A binder for an S-protein homolog from Rhododendron had to fit a site built from β-strands and their adjoining loops, where aromatic side chains lay among polar and charged ones. The chemical problem was to cover the nonpolar surfaces without crowding them or depriving nearby polar groups of partners. Every structure and every conclusion about binding given here came from computational prediction, not measurement.

Target sequence: MSYHTNHVLLLALTLMAMHQSPVAKSVTLAIGSVFIFNQVPGPLNIHCQSDHKDFGPRTLPPFDVLEWNVSIVIGKTEVYSCDMSSGNLHGRFDLFDSRTDWNTERCGIKNFDCSWKVAEDGVFLFSAKKGDYVVQYPWSK

The starting design was a helical minibinder of 78 residues: DLERIIDEEMTLEELRELANAVFDGVSDPRYYARVYRRIAKGSKDEAEAVKRFLNWALEKPEARKIIEEFIAEWARRQ

In silico complex, binder last:
């Protein structure tokens, strides 16, 4: 195997890598989490999904959690909506929206942790700015 | 003795109300919720899980204060 043959092979492999069809490449700006804590006095039926992911129906006993990681990706919109019910309480709520929820006013940019508390008097989100939970959604009538 | 009151004197409904007070009053409720989930996995039922969680929480100064205040008020109503 000659010296010139190795360079041609190396150049060809480099060209093949450069000409490889780009599968839609995503650039991740941030990674965070959605955290949903049940403080309703009873089981919480919950079904969270987006266009790309469906967690299926779940029942959370009191004080249990449902949580998952999320990514903020350039050019990708991701919205997770959750149907919830417990006894007479019910509603459908957006608990993550990649277009808006990565700023510091709703979910933190650095960690992007959307921490939800589900209680008898509403659906609350932790505000890092206030250091406390703030009601975001009332239950549906 | 707070541990004995939790373990032997409070109803499940009262224990749930105390646990709610802890979760509402602590600085990092996500941490507490994750601890509860771990305890509940090793518990036979909700009553055991809540009792074990509250006894663990007594070791945390911020949670202990909440528990002390709640039990003091609870005791006045007995």
């Amino acid at each position: 195997m000659s010296y010139h043959t190795n360079h041609v092979l190396l150049l060809a492999l480099t060209l093949m890598a450069m000409h490889q069809s780009p599968v839609a490449k995503s650039v991740t700006l941030a990674i965070g989490s959605v955290f949903i804590f049940n403080q309703v006095p009873g089981p919480l039926n919950i079904h969270c999904q987006s266009d790309h992911k469906d967690f299926g129906p779940r029942t959370l006993p009191p004080f249990d959690v449902l949580e998952w990681n999320v990514s903020i990706v350039i050019g990708k919109t991701e919205v997770y909506s959750c149907d919830m019910s417990s006894g007479n309480l019910h509603g459908r709520f957006d608990l993550f929206d990649s277009r808006t929820d990565w700023n510091t006013e709703r979910c933190g940019i650095k960690n992007f942790d959307c921490s939800w508390k589900v209680a008898e008097d509403g659906v609350f989100l932790f505000s890092a700015k206030k250091g406390d939970y703030v009601v975001q959604y009332p239950w549906s009538k | 003795d707070l541990e004995r009151i939790i373990d032997e004197e409070m109803t499940l409904e009262e224990l749930r109300e105390l646990a709610n007070a802890v979760f509402d009053g602590v600085s990092d409720p996500r941490y507490y919720a994750r601890v509860y989930r771990r305890i509940a996995k090793g518990s036979k039922d909700e009553a055991e899980a809540v009792k074990r969680f509250l006894n663990w929480a007594l070791e945390k100064p911020e949670a202990r204060k909440i528990i002390e205040e709640f039990i003091a008020e609870w005791a006045r109503r007995q």

Each candidate was made from, and compared with, the best design so far, called the reference.

## Candidate 1: position 36

With Y36L, in binder helix 3, the design ranked far worse. Tyr36 had packed against target Phe63, whereas the leucine variant could not be placed on the target with confidence. Leucine kept the position hydrophobic, so the loss suggested that the reach or flat face of the aromatic ring mattered.

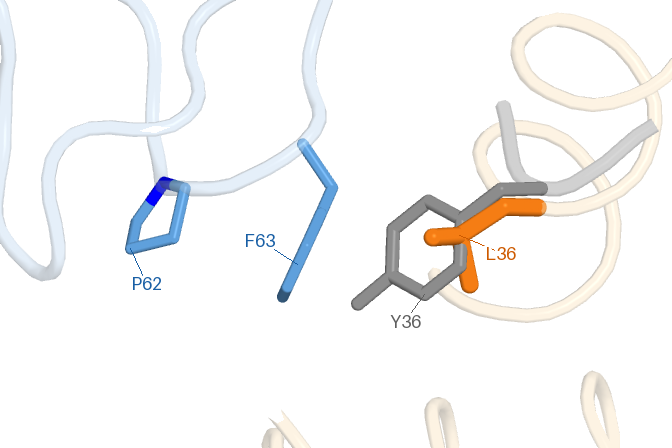
Y36L near target Pro62 and Phe63, with the old side chain gray, the new one orange and target residues blue. The close-ups each come from a single predicted structure, whose polar contacts are dashed; the text goes by what most predictions agree on, which may be fewer bonds.

## Candidate 2: position 30

R30T, also in helix 3, lowered predicted affinity. Arg30 had lain against target Phe35, Asp113 and Ser115, with a hydrogen bond to Ser33 and a salt bridge to Asp113. Threonine still touched Phe35 and hydrogen-bonded to Ser115, but lost Ser33 and Asp113. Its short side chain probably covered too little of this patch.

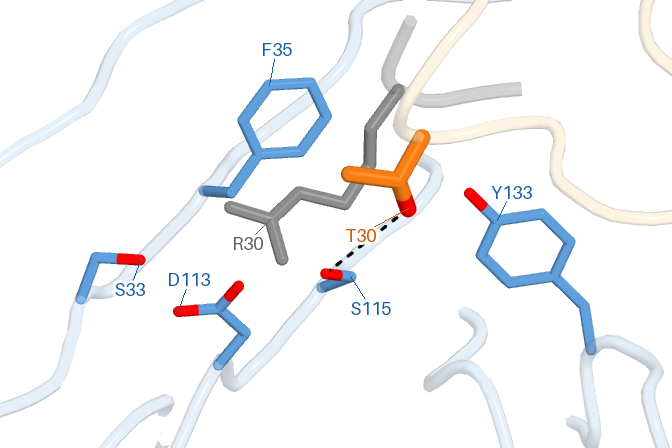
R30T with target Ser33, Phe35, Asp113, Ser115 and Tyr133.

## Candidate 3: position 24

The D24I edit in helix 2 gave what was expected to be a much weaker binder. Asp24 had hydrogen-bonded to target Gln39 and formed a salt bridge with Lys117. Isoleucine could do neither, and no reliable binding mode emerged. A hydrocarbon side chain was presumably a poor neighbor for these polar groups.

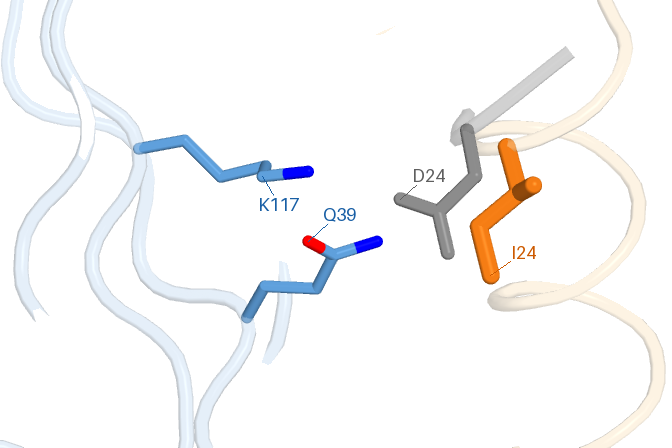
D24I with target Gln39 and Lys117.

## Candidate 4: position 20

N20S, in helix 2, ranked better and became the reference. Asn20 had hydrogen-bonded to target Gln39 and packed on Phe63, while serine simply rested against Gln39. The contacts alone did not explain the gain, although a smaller residue may have let the helix settle more comfortably.

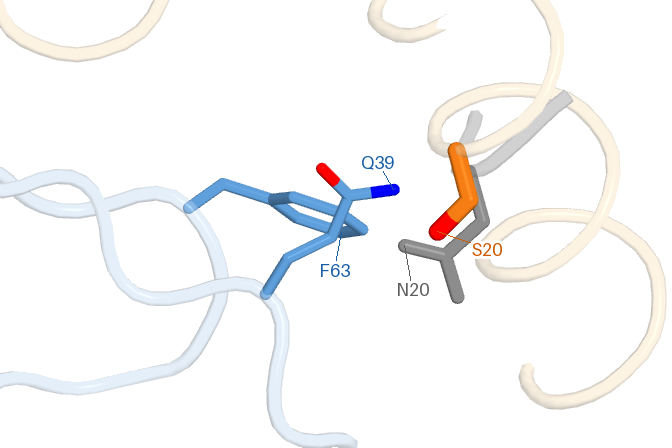
N20S beside target Gln39 and Phe63.

## Candidate 5: positions 20 and 46

Predicted affinity fell sharply with S20Q/E46I. In the reference, Ser20 sat against target Gln39, and Glu46, in helix 4, only grazed Pro62. The candidate's placement was uncertain. Glutamine added length at one position while isoleucine replaced a charge with a branched hydrocarbon at the other, and their effects could not be separated.

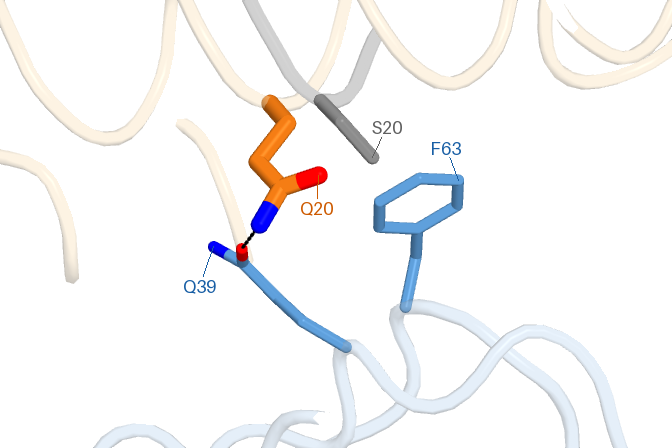
The S20Q edit with target Gln39 and Phe63.

## Candidate 6: position 20

S20H ranked far worse. Replacing the serine next to target Gln39 with an imidazole ring left the binder without a dependable position on the target. Together with the advantage of serine over asparagine, this suggested that there was little room here.

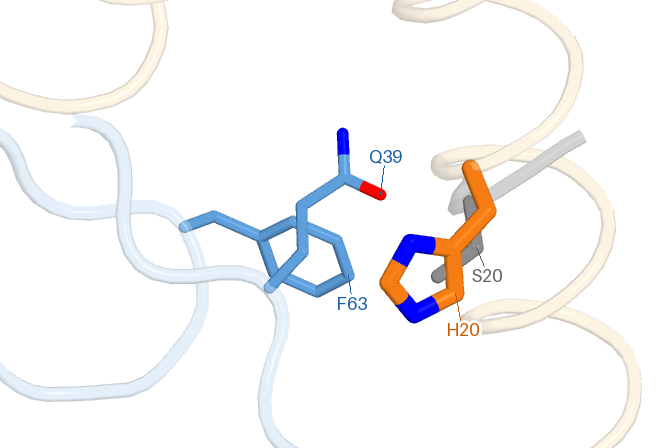
S20H beside target Gln39 and Phe63.

## Candidate 7: position 33

The modelled interface deteriorated badly with A33F, in helix 3. Ala33 had packed on target Phe35 and Phe37. Phenylalanine kept Phe37 and exchanged Phe35 for Tyr133, while binder Val50 came against target Phe63. These contacts did not account for so large a loss. Possibly the rigid ring was hard to accommodate among the target's own aromatic residues.

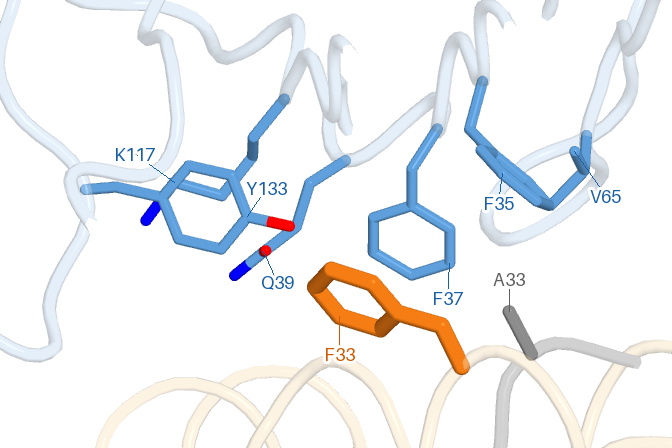
A33F among target Phe35, Phe37, Gln39, Val65, Lys117 and Tyr133.

## Candidate 8: position 37

R37H, in helix 3, was expected to be a far weaker binder. Arg37 had paired with target Glu67 in the starting design, but in the current reference its salt bridge went to Asp64. Histidine hydrogen-bonded to Asp64 and packed on Val65. Being shorter and mostly uncharged, it probably could not replace arginine's attraction to these acidic residues.

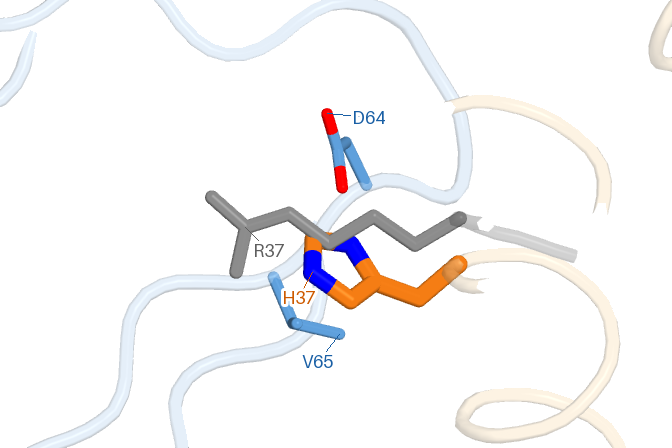
R37H with target Asp64 and Val65.

## Candidate 9: position 33

Predicted affinity rose with A33E, and this candidate became the reference, carrying N20S with it. Where alanine had touched target Phe35 and Phe37, glutamate packed on Phe37 and Tyr133 and hydrogen-bonded to Tyr133. Elsewhere, binder Arg30 gained a hydrogen bond to Ser115 and binder Val50 met Phe63, while binder Arg34 lost its packing on Phe35 and its salt bridge with Glu67.

The comparison with A33F was instructive, because phenylalanine had reached the same target rings and had also brought Val50 into contact. The likely difference was that glutamate combined a flexible stem with a polar tip able to engage the tyrosine hydroxyl.

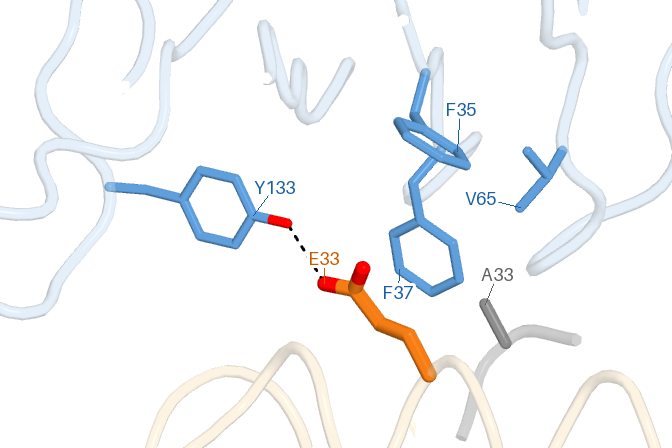
A33E with target Phe35, Phe37, Val65 and Tyr133.

## Candidate 10: position 36

Y36P ranked far worse. It removed the ring that lay against target Phe63, and the prediction yielded no trustworthy complex. Proline lacks a backbone amide hydrogen and may also have distorted helix 3, but the earlier leucine result suggested that losing tyrosine was costly in itself.

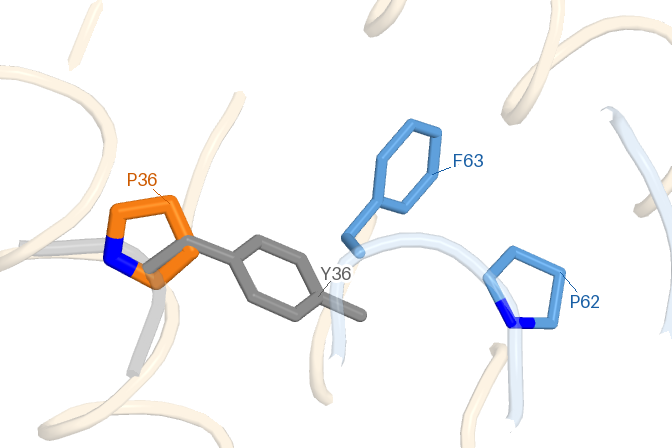
Y36P near target Pro62 and Phe63, with the variant laid onto the earlier design's pose.

## Candidate 11: position 30

With R30H, predicted affinity dropped steeply. By now Arg30 packed on target Ser115 and Phe126 and hydrogen-bonded to Ser115. The histidine variant could not be confidently positioned. A compact, polar ring may have been unable to follow the surface as arginine's flexible chain did.

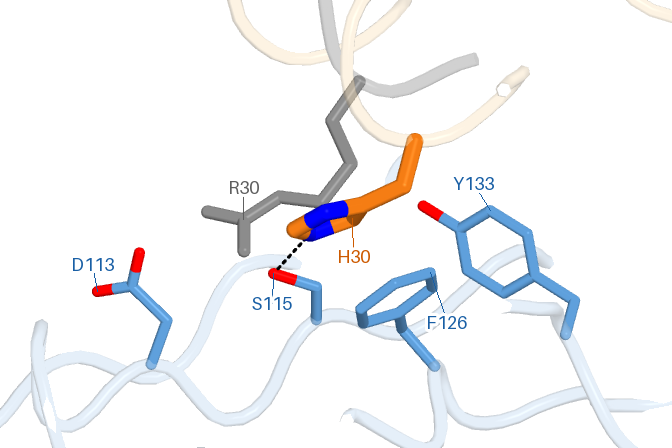
R30H with target Asp113, Ser115, Phe126 and Tyr133.

## Candidate 12: position 16

R16Y, in helix 2, left the ranking essentially unchanged, and the reference was kept. Arg16 had packed on target Pro62 and Phe63; tyrosine did likewise and also reached Pro41. Binder Glu46 moved from Pro62 to Pro61, and binder Val50 lost Phe63. The position seemed to need packing surface more than charge, with the added contact perhaps offset by the rearrangement.

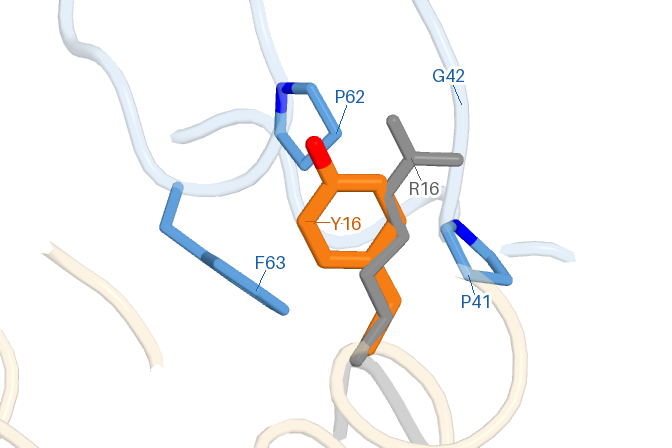
R16Y with target Pro41, Gly42, Pro62 and Phe63.

## Candidate 13: position 46

The E46A candidate ranked far worse. Glu46 had packed on target Pro62, and shortening it to alanine left the binding mode unresolved. So modest a contact did not readily explain the size of the effect. Glutamate may also have supported the binder's own structure.

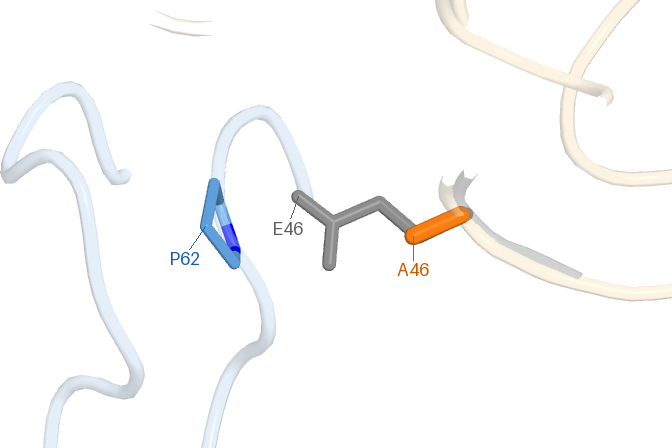
E46A near target Pro62, with the variant laid onto the earlier design's pose.

## Candidate 14: position 46

E46V made the modelled interface deteriorate severely. Valine packed on target Phe63 and Asp64 instead of Pro62, and the binder shifted. Its Tyr36 gained packing on Phe37 and a hydrogen bond to the Phe63 backbone, and its Arg37 met Phe35. However, binder Asp24 lost both Gln39 and Lys117, and binder Pro29 left Tyr133.

The new contacts evidently did not compensate. Taken with the alanine result, this suggested that a longer, polar residue at position 46 helped preserve the binder's orientation.

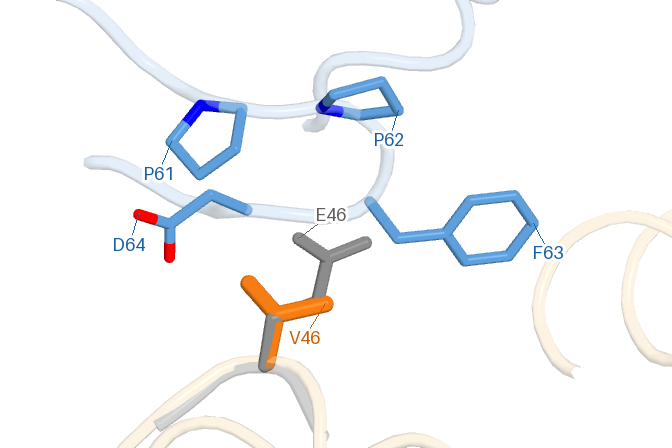
E46V with target Pro61, Pro62, Phe63 and Asp64, with the old binder laid onto the new pose.

## Candidate 15: positions 16 and 36

R16K/Y36L was expected to be a much weaker binder. Arg16 had covered target Pro62 and Phe63, and Tyr36 had also leaned on Phe63; with both replaced, no convincing pose was found. Y36L alone had been very damaging in the starting design and could have explained the result, so little could be learned about lysine at position 16.

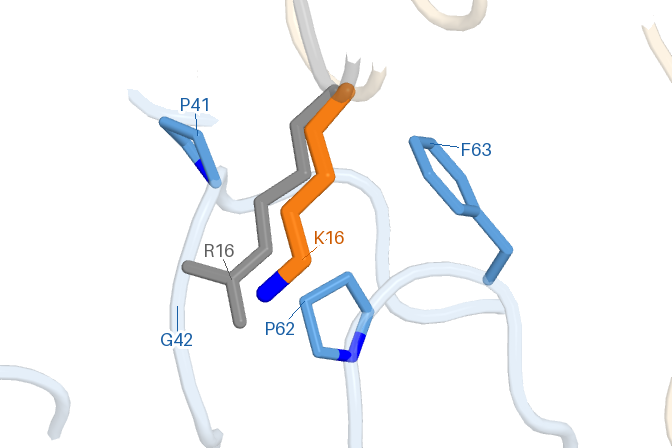
The R16K edit near target Pro41, Gly42, Pro62 and Phe63, with the variant laid onto the earlier design's pose.

## Candidate 16: position 23

Predicted affinity fell a long way with F23L, in helix 2. Phe23 had packed against both target Phe37 and Phe63, whereas the leucine variant had no well-defined placement. As at position 36, hydrophobicity alone appeared insufficient. A broad ring was probably needed to span the target's phenylalanines.

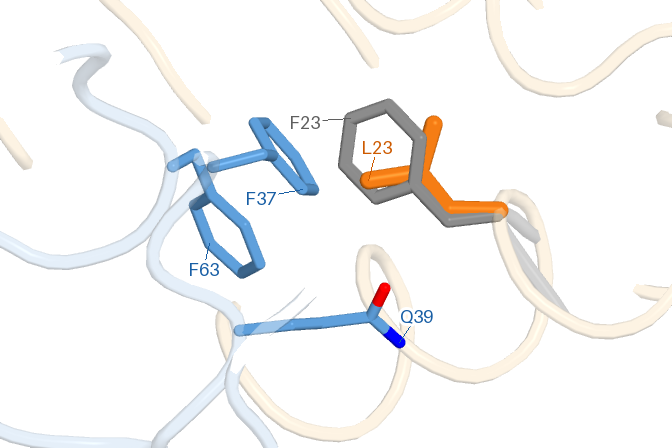
F23L with target Phe37, Gln39 and Phe63, with the variant laid onto the earlier design's pose.

## Candidate 17: positions 17 and 33

The modelled interface improved with E17R/E33Q, which became the reference. Glu17, in helix 2, had made no consistent contact with the target, but arginine packed on Pro41 and formed a salt bridge with Glu120. Gln33 retained the packing on target Phe37 and the hydrogen bond to Tyr133, though it no longer packed on that tyrosine. Binder Arg30 lost its packing on Ser115.

The new charge pair was a plausible source of the gain, and glutamine showed that the Tyr133 bond did not require a charge. Neither edit was tested alone, however, so the credit belonged to the pair.

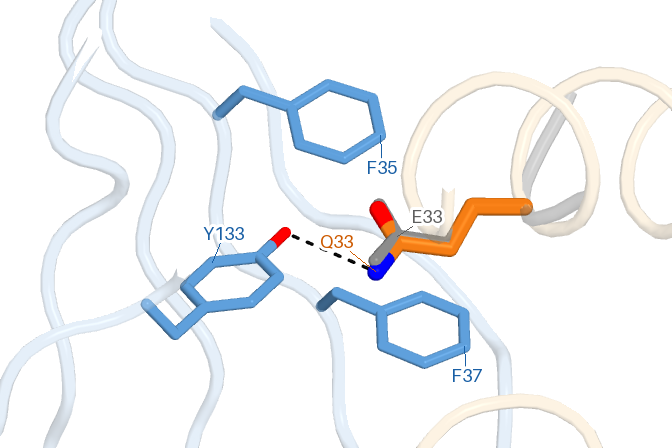
The E33Q edit with target Phe35, Phe37 and Tyr133.

## Candidate 18: position 30

R30L ranked about the same, and arginine was retained. In this reference Arg30 packed only on target Phe126, while leucine touched both Phe126 and Ser115. A positive charge thus seemed dispensable at this stage. Arginine and leucine may both have offered an aliphatic reach that threonine and histidine lacked, although the three replacements were made in different references.

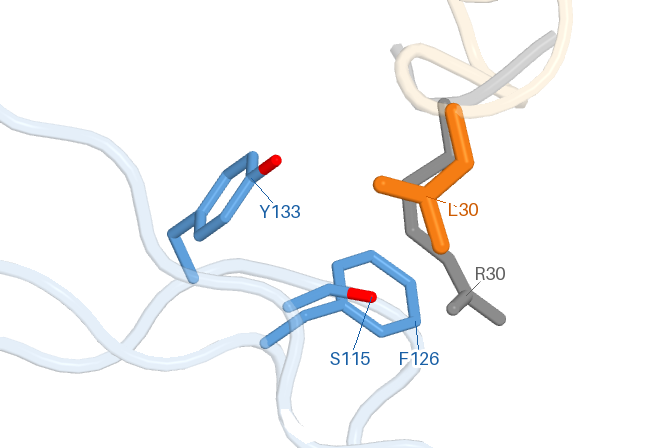
R30L with target Ser115, Phe126 and Tyr133.

## What the predictions favored

The best design overall was candidate 17, which differed from the start by E17R/N20S/A33Q. It ranked far better than the starting design, and its interface was predicted with confidence.

Final sequence: DLERIIDEEMTLEELRRLASAVFDGVSDPRYYQRVYRRIAKGSKDEAEAVKRFLNWALEKPEARKIIEEFIAEWARRQ

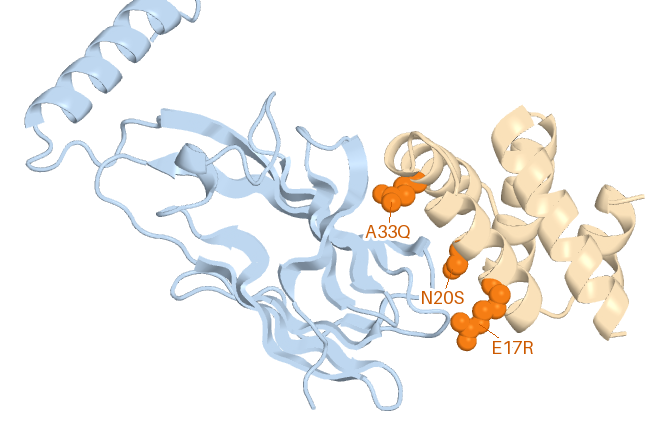
The whole final complex, with the target pale blue, the binder pale orange and the side chains that differ from the start as orange spheres.

The modelled interface centered on target Phe37 and Phe63. Binder Phe23 spanned both, while Arg16, Ala19, Tyr36 and Val50 gathered around Phe63, and Pro29 rested on Tyr133 nearby. The predictions favored aromatic rings at binder positions 23 and 36, where even leucine was a poor substitute.

Around this center, they favored polar groups matched to specific partners: binder Asp24 for target Gln39 and Lys117, and binder Arg37 for the acidic surface at Asp64 and Glu67. Position 33 did well with a flexible side chain that could hydrogen-bond to Tyr133, and Arg17, introduced together with Gln33, supplied a partner for Glu120. Position 20 was best kept small, with the final serine meeting Gln39 through a backbone hydrogen bond, and position 46 was best left as glutamate beside Pro62. There was more freedom at position 16, which accepted arginine or tyrosine, and at position 30, which accepted arginine or leucine.

The predictions argued against bulky rings at positions 20 and 33, histidine at 30 or 37, threonine at 30, proline at 36, and nonpolar replacements for Asp24 or Glu46. Overall, they favored a binder that kept its aromatic center intact and met the surrounding polar groups with side chains of suitable length and charge.